Target, a HypC/HybG/HupF family hydrogenase formation chaperone from Gammaproteobacteria: MCFATPEQVVALGPGFAMIERGGERLPILLHLLDEPVGLGDWLAVQAQRYAVAKLSDGEAQELLDLYQQIDRHLLYQDGVVE

Starting antibody Fv: VH: DVQLQESGPSLVKPSQTLSLTCSVTGDSIANGGWSWIRKFPGNRLEYMGYVYDDEIKYYNPSLKSRISITRDTSKNQYYLDLNSVTTEDTATYYCANMMLTYWGQGTLVTVSA VL: DIVLTQSPATLSVTPGNSVSLSCRASQSITNALHWYQQKSHESPRLLIKAASIRESGIPSRFSGSGSGTDFTLSINSVETEDFGMYFCQQSTNYTSTFGGGTKLEIK

In silico complex, binder last:
């Protein structure tokens, strides 16, 4: 099972894209993709290292919403109540 | 202020291994990615590959059976090894950071019998 | 492999005039195209990243445009320090490649 997170390209280098996470820029390897990547594109990122797919803006938003719902559910399952 | 400096032999014989060192000052190589690029006679540039950490490396497929890029964080250096060279490997070799914003001055390596 | 074809190979210009340099990709590279300048006996210097974003410290007379397969570097009012080689470079999910270069020389 592969968990992929949506990440947005903030900079480009040879064969990699930079994404921003927690105020840090991380290189994401692009060699598994069969299409070009541009600034501002959304990527499905696996293991915080590899892009496995390009995402449309809509696909990226759906994944972001899903992960937010999962995070909220896990918080309430652990007994944290606000 | 990041600075990169290539060093190594200027002449290598065919079939030998070309070995170059890039010395980096002004930043630690432990937290970044580092590249090698070469420029052939006639102004053709070729991206050779990079090393990011001990597990992430990229090599140009045209070179992948011959190339190795490694690093030594204790010396703040990274290295190029290119095996089984021919005269077609004569070029100016540059080290650069992963984003290609800081470049070394370049070193000419001639492969000749 | 993605081939970048730069034209013209040589461009002669009188200082003060403006020029445009072309880079064409063999397939779409979106905006993942970067421009470098290399003067005699110097290392390449990044000018424009992601087709149109000027690198910090680059004079405003340099600008880039294009997307997909056709890209242009424009130099308004060429200055004497601008003469040298210009290369485009693509940074897609394929092996990064460079164009063959355009030599900008004094007319």
């Amino acid at each position: 099972m592969c968990f992929a997170t949506p990440e947005q390209v903030v900079a480009l280098g040879p064969g990699f894209a930079m994404i921003e996470r927690g105020g840090e820029r991380l290189p994401i390897l692009l060699h598994l993709l069969d299409e070009p990547v541009g600034l501002g594109d959304w990527l499905a990122v696996q293991a915080q290292r590899y892009a496995v797919a390009k995402l449309s803006d809509g696909e990226a938003q759906e994944l972001l919403d899903l992960y937010q719902q999962i995070d909220r559910h896990l918080l309430y399952q652990d007994g944290v109540v606000e | 202020d990041v600075q990169l400096q290539e060093s190594g032999p200027s002449l290598v014989k065919p079939s030998q291994t070309l070995s170059l060192t890039c010395s980096v000052t002004g930043d630690s190589i432990a937290n970044g990615g580092w590249s090698w690029i070469r420029k052939f006679p006639g102004n053709r540039l070729e991206y050779m590959g990079y090393v990011y950490d001990d597990e992430i490396k990229y090599y140009n497929p045209s070179l992948k059976s011959r190339i190795s890029i490694t690093r030594d964080t204790s010396k703040n250096q990274y290295y190029l090894d290119l095996n089984s060279v021919t005269t077609e490997d004569t070029a100016t070799y540059y080290c650069a950071n992963m984003m290609l914003t800081y470049w070394g001055q370049g070193t000419l390596v001639t492969v000749s019998a | 492999d993605i081939v970048l074809t730069q034209s013209p190979a040589t461009l002669s210009v009188t200082p003060g005039n403006s020029v445009s340099l072309s880079c064409r990709a063999s397939q779409s590279i979106t905006n993942a195209l970067h421009w470098y300048q290399q003067k005699s006996h110097e290392s390449p210097r990044l000018l424009i990243k992601a087709a149109s974003i000027r690198e910090s410290g680059i004079p405003s007379r340099f600008s880039g445009s294009g997307s997909g397969t056709d890209f242009t570097l424009s130099i308004n009012s060429v200055e004497t320090e601008d003469f040298g080689m210009y290369f485009c470079q693509q940074s897609t999910n394929y092996t990064s490649t460079f164009g063959g270069g355009t030599k900008l020389e004094i007319k």

The site centres on the target's P14–G15 loop and its flanking strands, which expose A11, L12, F16 and M18. The heavy chain also reaches target P27, L29 and R49, while the light chain meets the target loop from L30 to L39.

Antibody residues are marked heavy or light and numbered sequentially along each chain. All structures and mutation effects here come from computer predictions, not measurements.

## Light 30 and 91

What does light T30→E/S91→T do? Predicted binding is essentially unchanged, and the starting design stays. In CDR-L1, light E30 gives up contact with target P36 and V37 and forms a salt bridge with target K54, though nearby target D41 may repel it. Light T91 reaches target P14, but its CDR-L3 neighbours lose hydrogen bonds to the target backbone. Gains and losses may cancel.

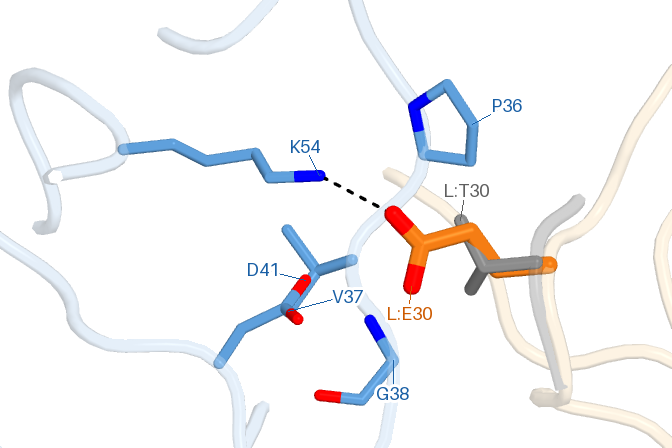
Light T30→E near target P36, D41 and K54, with the old side chain gray, the new one orange and target residues blue. Dashes in these pictures mark polar contacts in a single prediction; some don't hold up in repeat predictions, and the text doesn't count them.

## Heavy 99 and light 95

How does heavy M99→I/light T95→S fare? It is predicted to bind more tightly and becomes the best design so far. In CDR-H3, the shorter, branched isoleucine keeps target F16 and M18 but lets go of A11 and L12. Light S95 grazes target P14, and light S91 gains a hydrogen bond to the target L12 backbone. This variant alone cannot divide the credit.

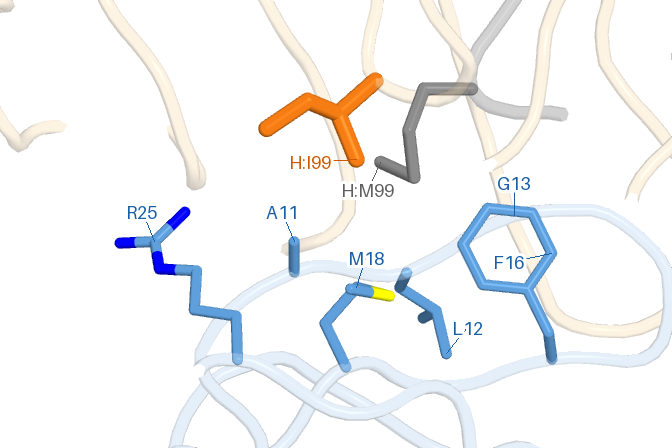
Heavy M99→I beside target A11, L12, F16 and M18.

## Heavy 52 and light 30

What follows from heavy Y52→E/light T30→L? A weaker binder is expected, so both are dropped. Heavy E52 still meets target P27 and light L30 reaches target P36, but heavy D53 loses its salt bridge to target R49. A second acid beside heavy D53 may disturb that pairing, although neither mutation is tested alone.

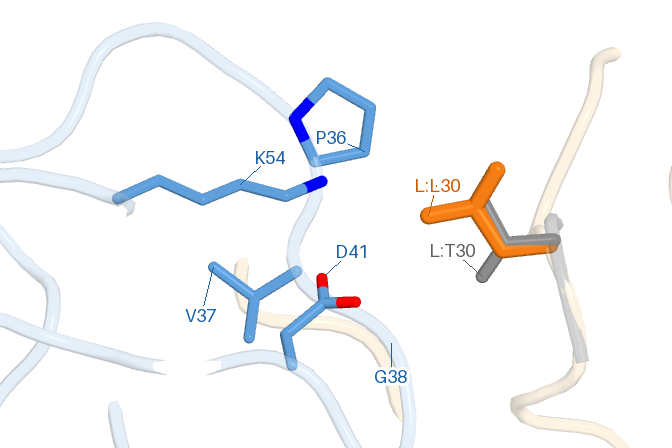
Light T30→L near target P36, V37 and G38.

## Heavy 57 and 58

What about heavy K57→I/Y58→W in CDR-H2? The pair is predicted to stabilize the complex and is carried forward. Heavy 57 has no lasting target contact before or after. Heavy W58 rests on target P14 as the tyrosine did, and heavy E55 gains a salt bridge to target R49. The broader ring may suit proline better, but either mutation could be responsible.

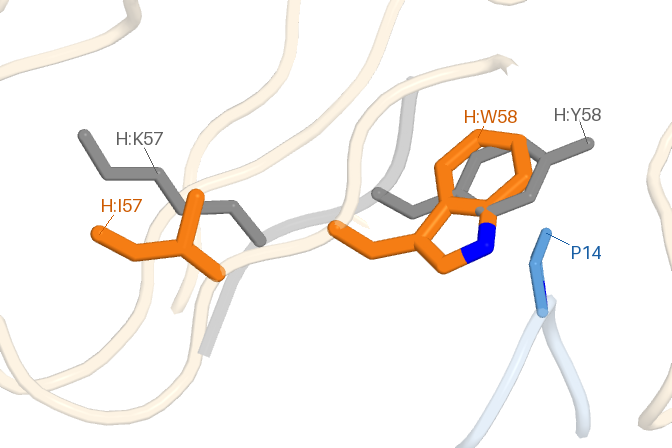
Heavy K57→I/Y58→W with target P14.

## Light 30 and 95

How does light T30→Q/S95→F compare? It is predicted to bind more weakly and is set aside. Light 30 goes from skimming target G38 to hydrogen bonding with target K54. However, light F95 finds no stable partner on the target, and light S91 loses its bond to target L12. The bulky ring may unsettle CDR-L3, though its effect is not isolated.

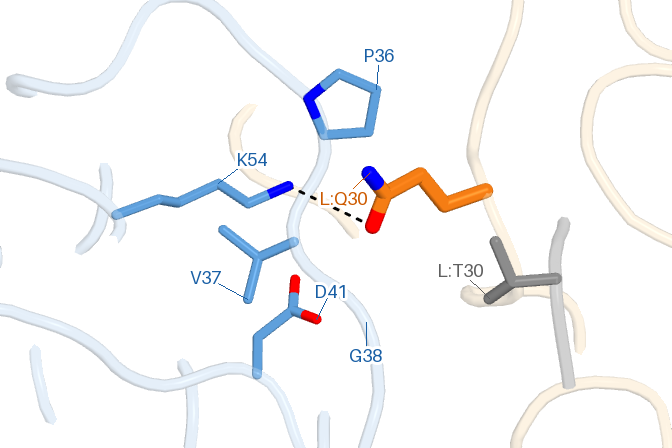
Light T30→Q near target G38 and K54.

## Heavy 32

What does heavy G32→D bring to CDR-H1? This variant is expected to be a stronger binder and is kept. The glycine has no consistent target contact, and aspartate only brushes target M18, which hardly explains the gain. Replacing a flexible glycine might steady the loop.

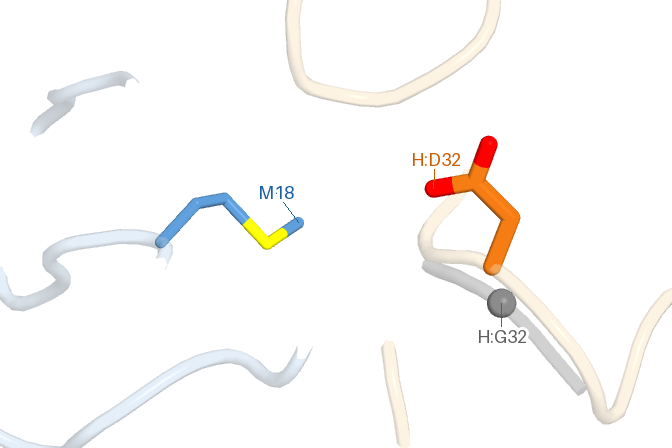
Heavy G32→D beside target M18.

## Proline at heavy 53

What happens with heavy D53→P? It is predicted to destabilize the complex greatly and is discarded. Proline cannot replace the aspartate's salt bridge to target R49. Heavy E55 also loses its own bridge to that arginine and its contacts with target L29 and Y50, suggesting a wider disturbance of CDR-H2.

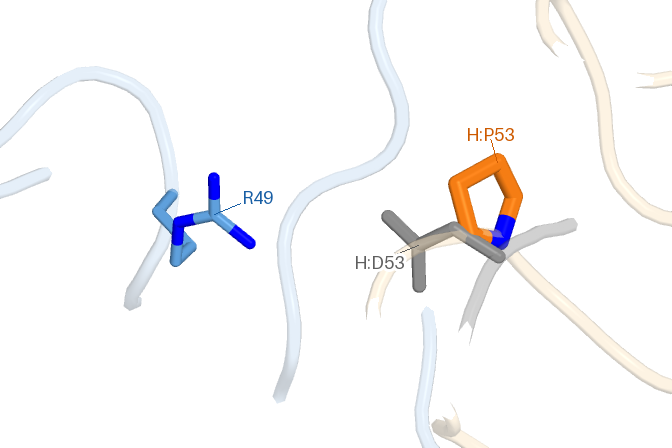
Heavy D53→P beside target R49.

## Light 32

How does light A32→F fare in CDR-L1? Much weaker binding is predicted, so alanine stays. Alanine sits against target L39, whereas phenylalanine also reaches target A11, L12 and G38. Across the interface, heavy E55 loses target L29. Despite touching more, the ring may be too large for this space and shift the antibody.

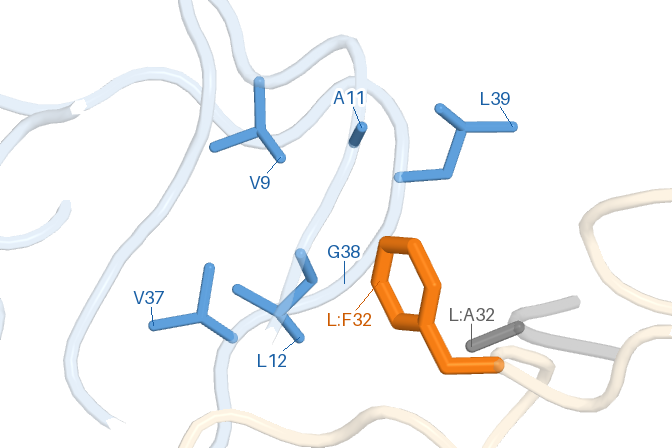
Light A32→F among target A11, L12, G38 and L39.

## Threonine at light 31

What is the effect of light N31→T? The variant is expected to be a weaker binder and is not kept. Asparagine lies against target L39, while threonine scarcely reaches it, perhaps because its side chain is shorter.

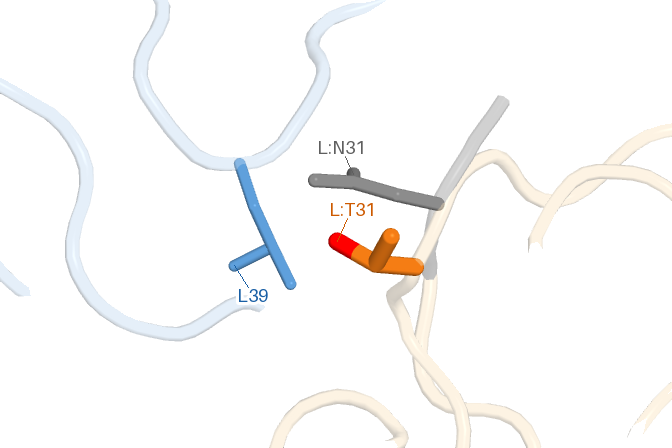
Light N31→T beside target L39.

## Heavy 50

What does heavy Y50→F do? It is predicted to bind far more weakly, and tyrosine remains. Phenylalanine keeps contact with target F16 but loses both the packing against target P14 and the hydrogen bond to its backbone. Heavy E55 and I56 lose contacts too, and gains elsewhere do not compensate. Since only a hydroxyl is removed, its bond probably helps position CDR-H2.

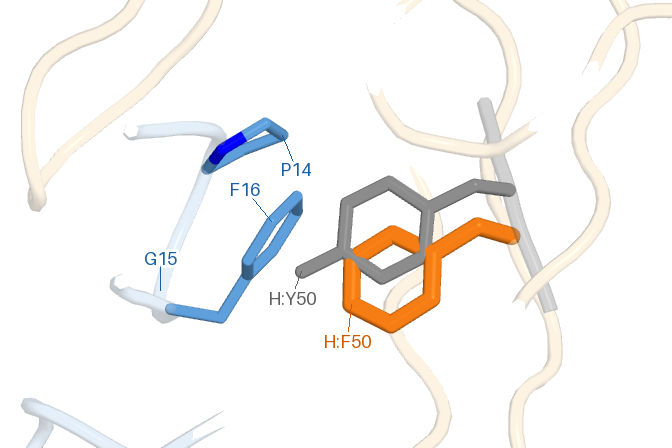
Heavy Y50→F beside target P14, G15 and F16.

## Light 95

What comes of light S95→T? Restoring the starting residue is predicted to destabilize the complex, so serine stays. Both side chains only graze target P14, but with threonine, light N93 and Y94 lose packing against target V37 and P36, respectively. This isolates a preference for serine, possibly through the shape of CDR-L3.

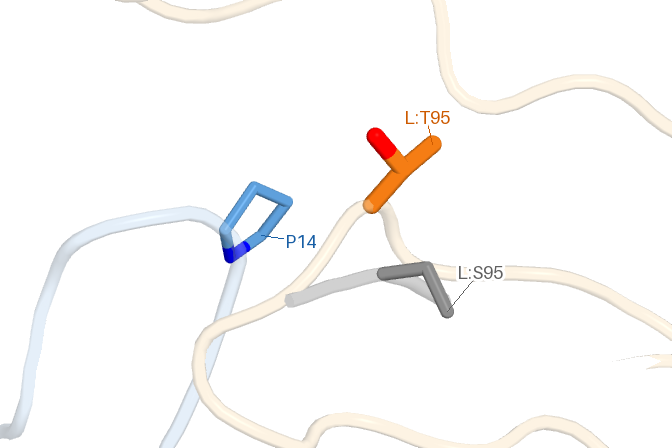
Light S95→T near target P14.

## Heavy 32 and 50

How does heavy D32→R/Y50→L compare? A much weaker binder is expected, and neither mutation is kept. Heavy R32 loses the faint contact with target M18. Heavy L50 still meets target F16 but no longer touches or bonds to target P14. That echoes the phenylalanine variant, though the charge reversal may also contribute.

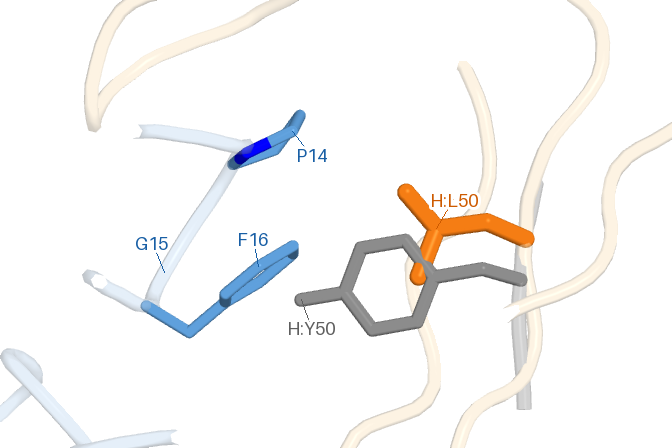
Heavy Y50→L beside target P14, G15 and F16.

## Glutamate at heavy 53

What about heavy D53→E? It is predicted to bind far more weakly, so aspartate is retained. The salt bridge to target R49 survives, yet heavy E55 loses target L29 and Y50, and heavy I56 loses target P27. The longer acid may keep its partner at the cost of displacing the loop.

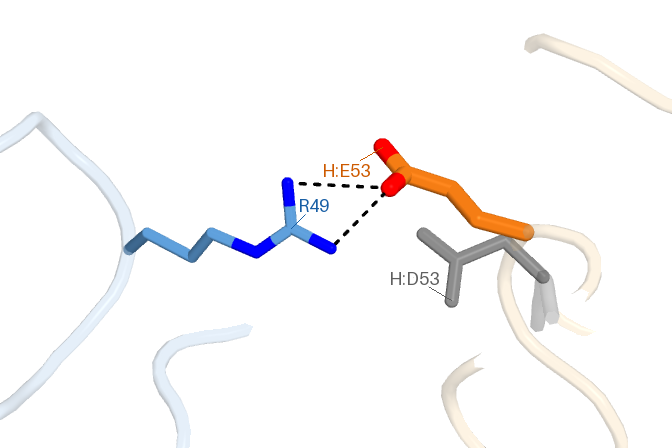
Heavy D53→E beside target R49.

## Heavy 52 and light 91

What results from heavy Y52→N/light S91→Y? The pair is predicted to destabilize the complex severely and is dropped. Without its ring, heavy 52 hardly reaches target P27. Light Y91 presses against target L12 and G13 but lacks serine's hydrogen bond to the backbone. Lost packing, crowding or both could be responsible.

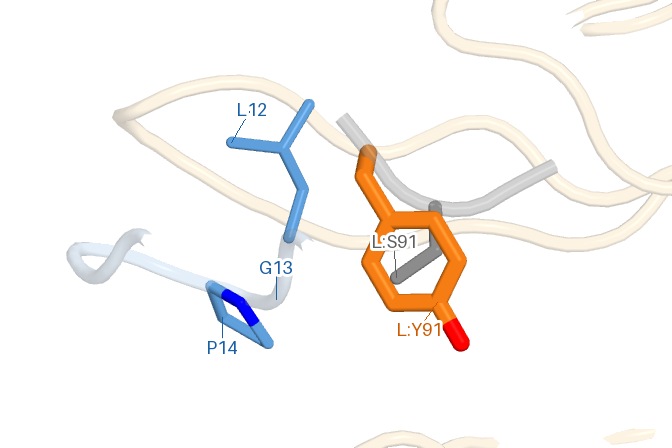
Light S91→Y beside target L12, G13 and P14.

## Light 93

What does light N93→K do in CDR-L3? It is predicted to bind more tightly and becomes the best design so far. The backbone bond to target G15 and packing against target L30 and V37 persist. A hydrogen bond to the target V37 backbone gives way to bonds at target L33 and E35. Lysine's long reach and positive tip plausibly suit this loop's carbonyl oxygens.

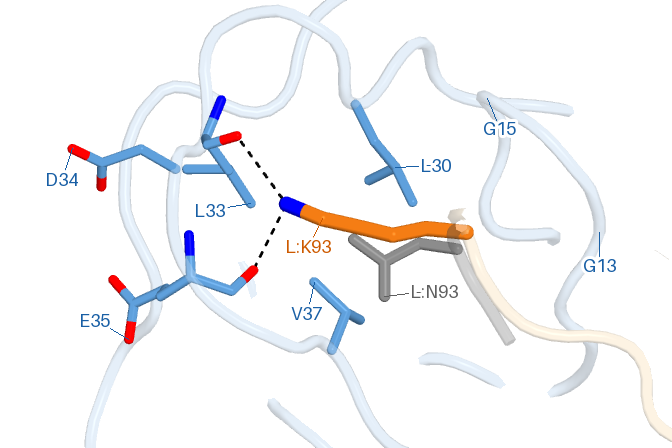
Light N93→K among target G15, L30, L33, E35 and V37.

## Isoleucine at light 31

How does light N31→I fare? Predicted binding is about the same, so asparagine stays. Isoleucine preserves the packing against target L39, and heavy I99 picks up target M18. Taken with the threonine variant, this suggests that reaching the leucine matters more than polarity.

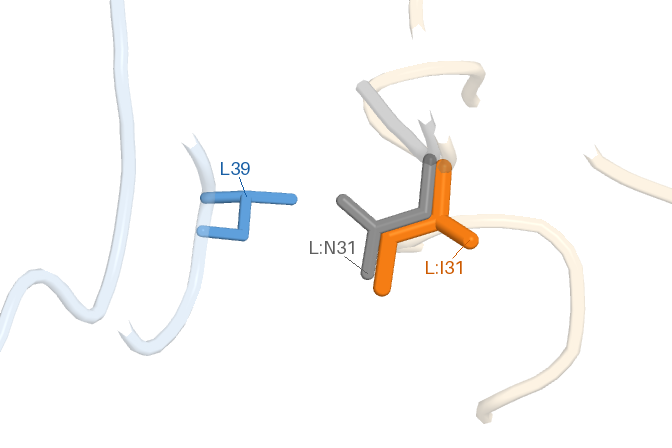
Light N31→I beside target L39.

## What the target wants

The best design overall carries heavy G32→D/K57→I/Y58→W/M99→I and light N93→K/T95→S. Its interface is confidently modelled, and it is predicted to bind far more tightly than the starting antibody.

Its sequence: VH: DVQLQESGPSLVKPSQTLSLTCSVTGDSIANDGWSWIRKFPGNRLEYMGYVYDDEIIWYNPSLKSRISITRDTSKNQYYLDLNSVTTEDTATYYCANMILTYWGQGTLVTVSA VL: DIVLTQSPATLSVTPGNSVSLSCRASQSITNALHWYQQKSHESPRLLIKAASIRESGIPSRFSGSGSGTDFTLSINSVETEDFGMYFCQQSTKYSSTFGGGTKLEIK

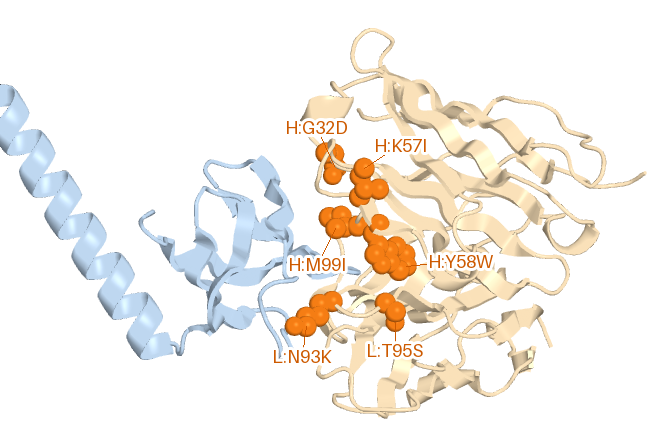
The final complex, with the target pale blue, the antibody pale orange and side chains that differ from the start as orange spheres.

Around target P14, F16, M18 and P27, the predictions favor aromatic and hydrophobic side chains. The clearest case is heavy Y50, whose hydroxyl bonds to the target backbone. Heavy Y52, W58, M98 and I99 complete this surface, though none is tested alone. At target R49, the favored arrangement is a short acid at heavy 53, supported by heavy E55 and I56. Aspartate is also preferred to glycine at heavy 32.

On the light chain, the predictions favor lysine at 93 to reach the target backbone, small residues at 32 and 95, and a side chain at 31 that reaches target L39. Light S91 supplies another hydrogen bond to the backbone. They disfavor bulk at light 32, and possibly at light 91 and 95, as well as two seemingly conservative mutations: removing the hydroxyl of heavy Y50 and lengthening heavy D53.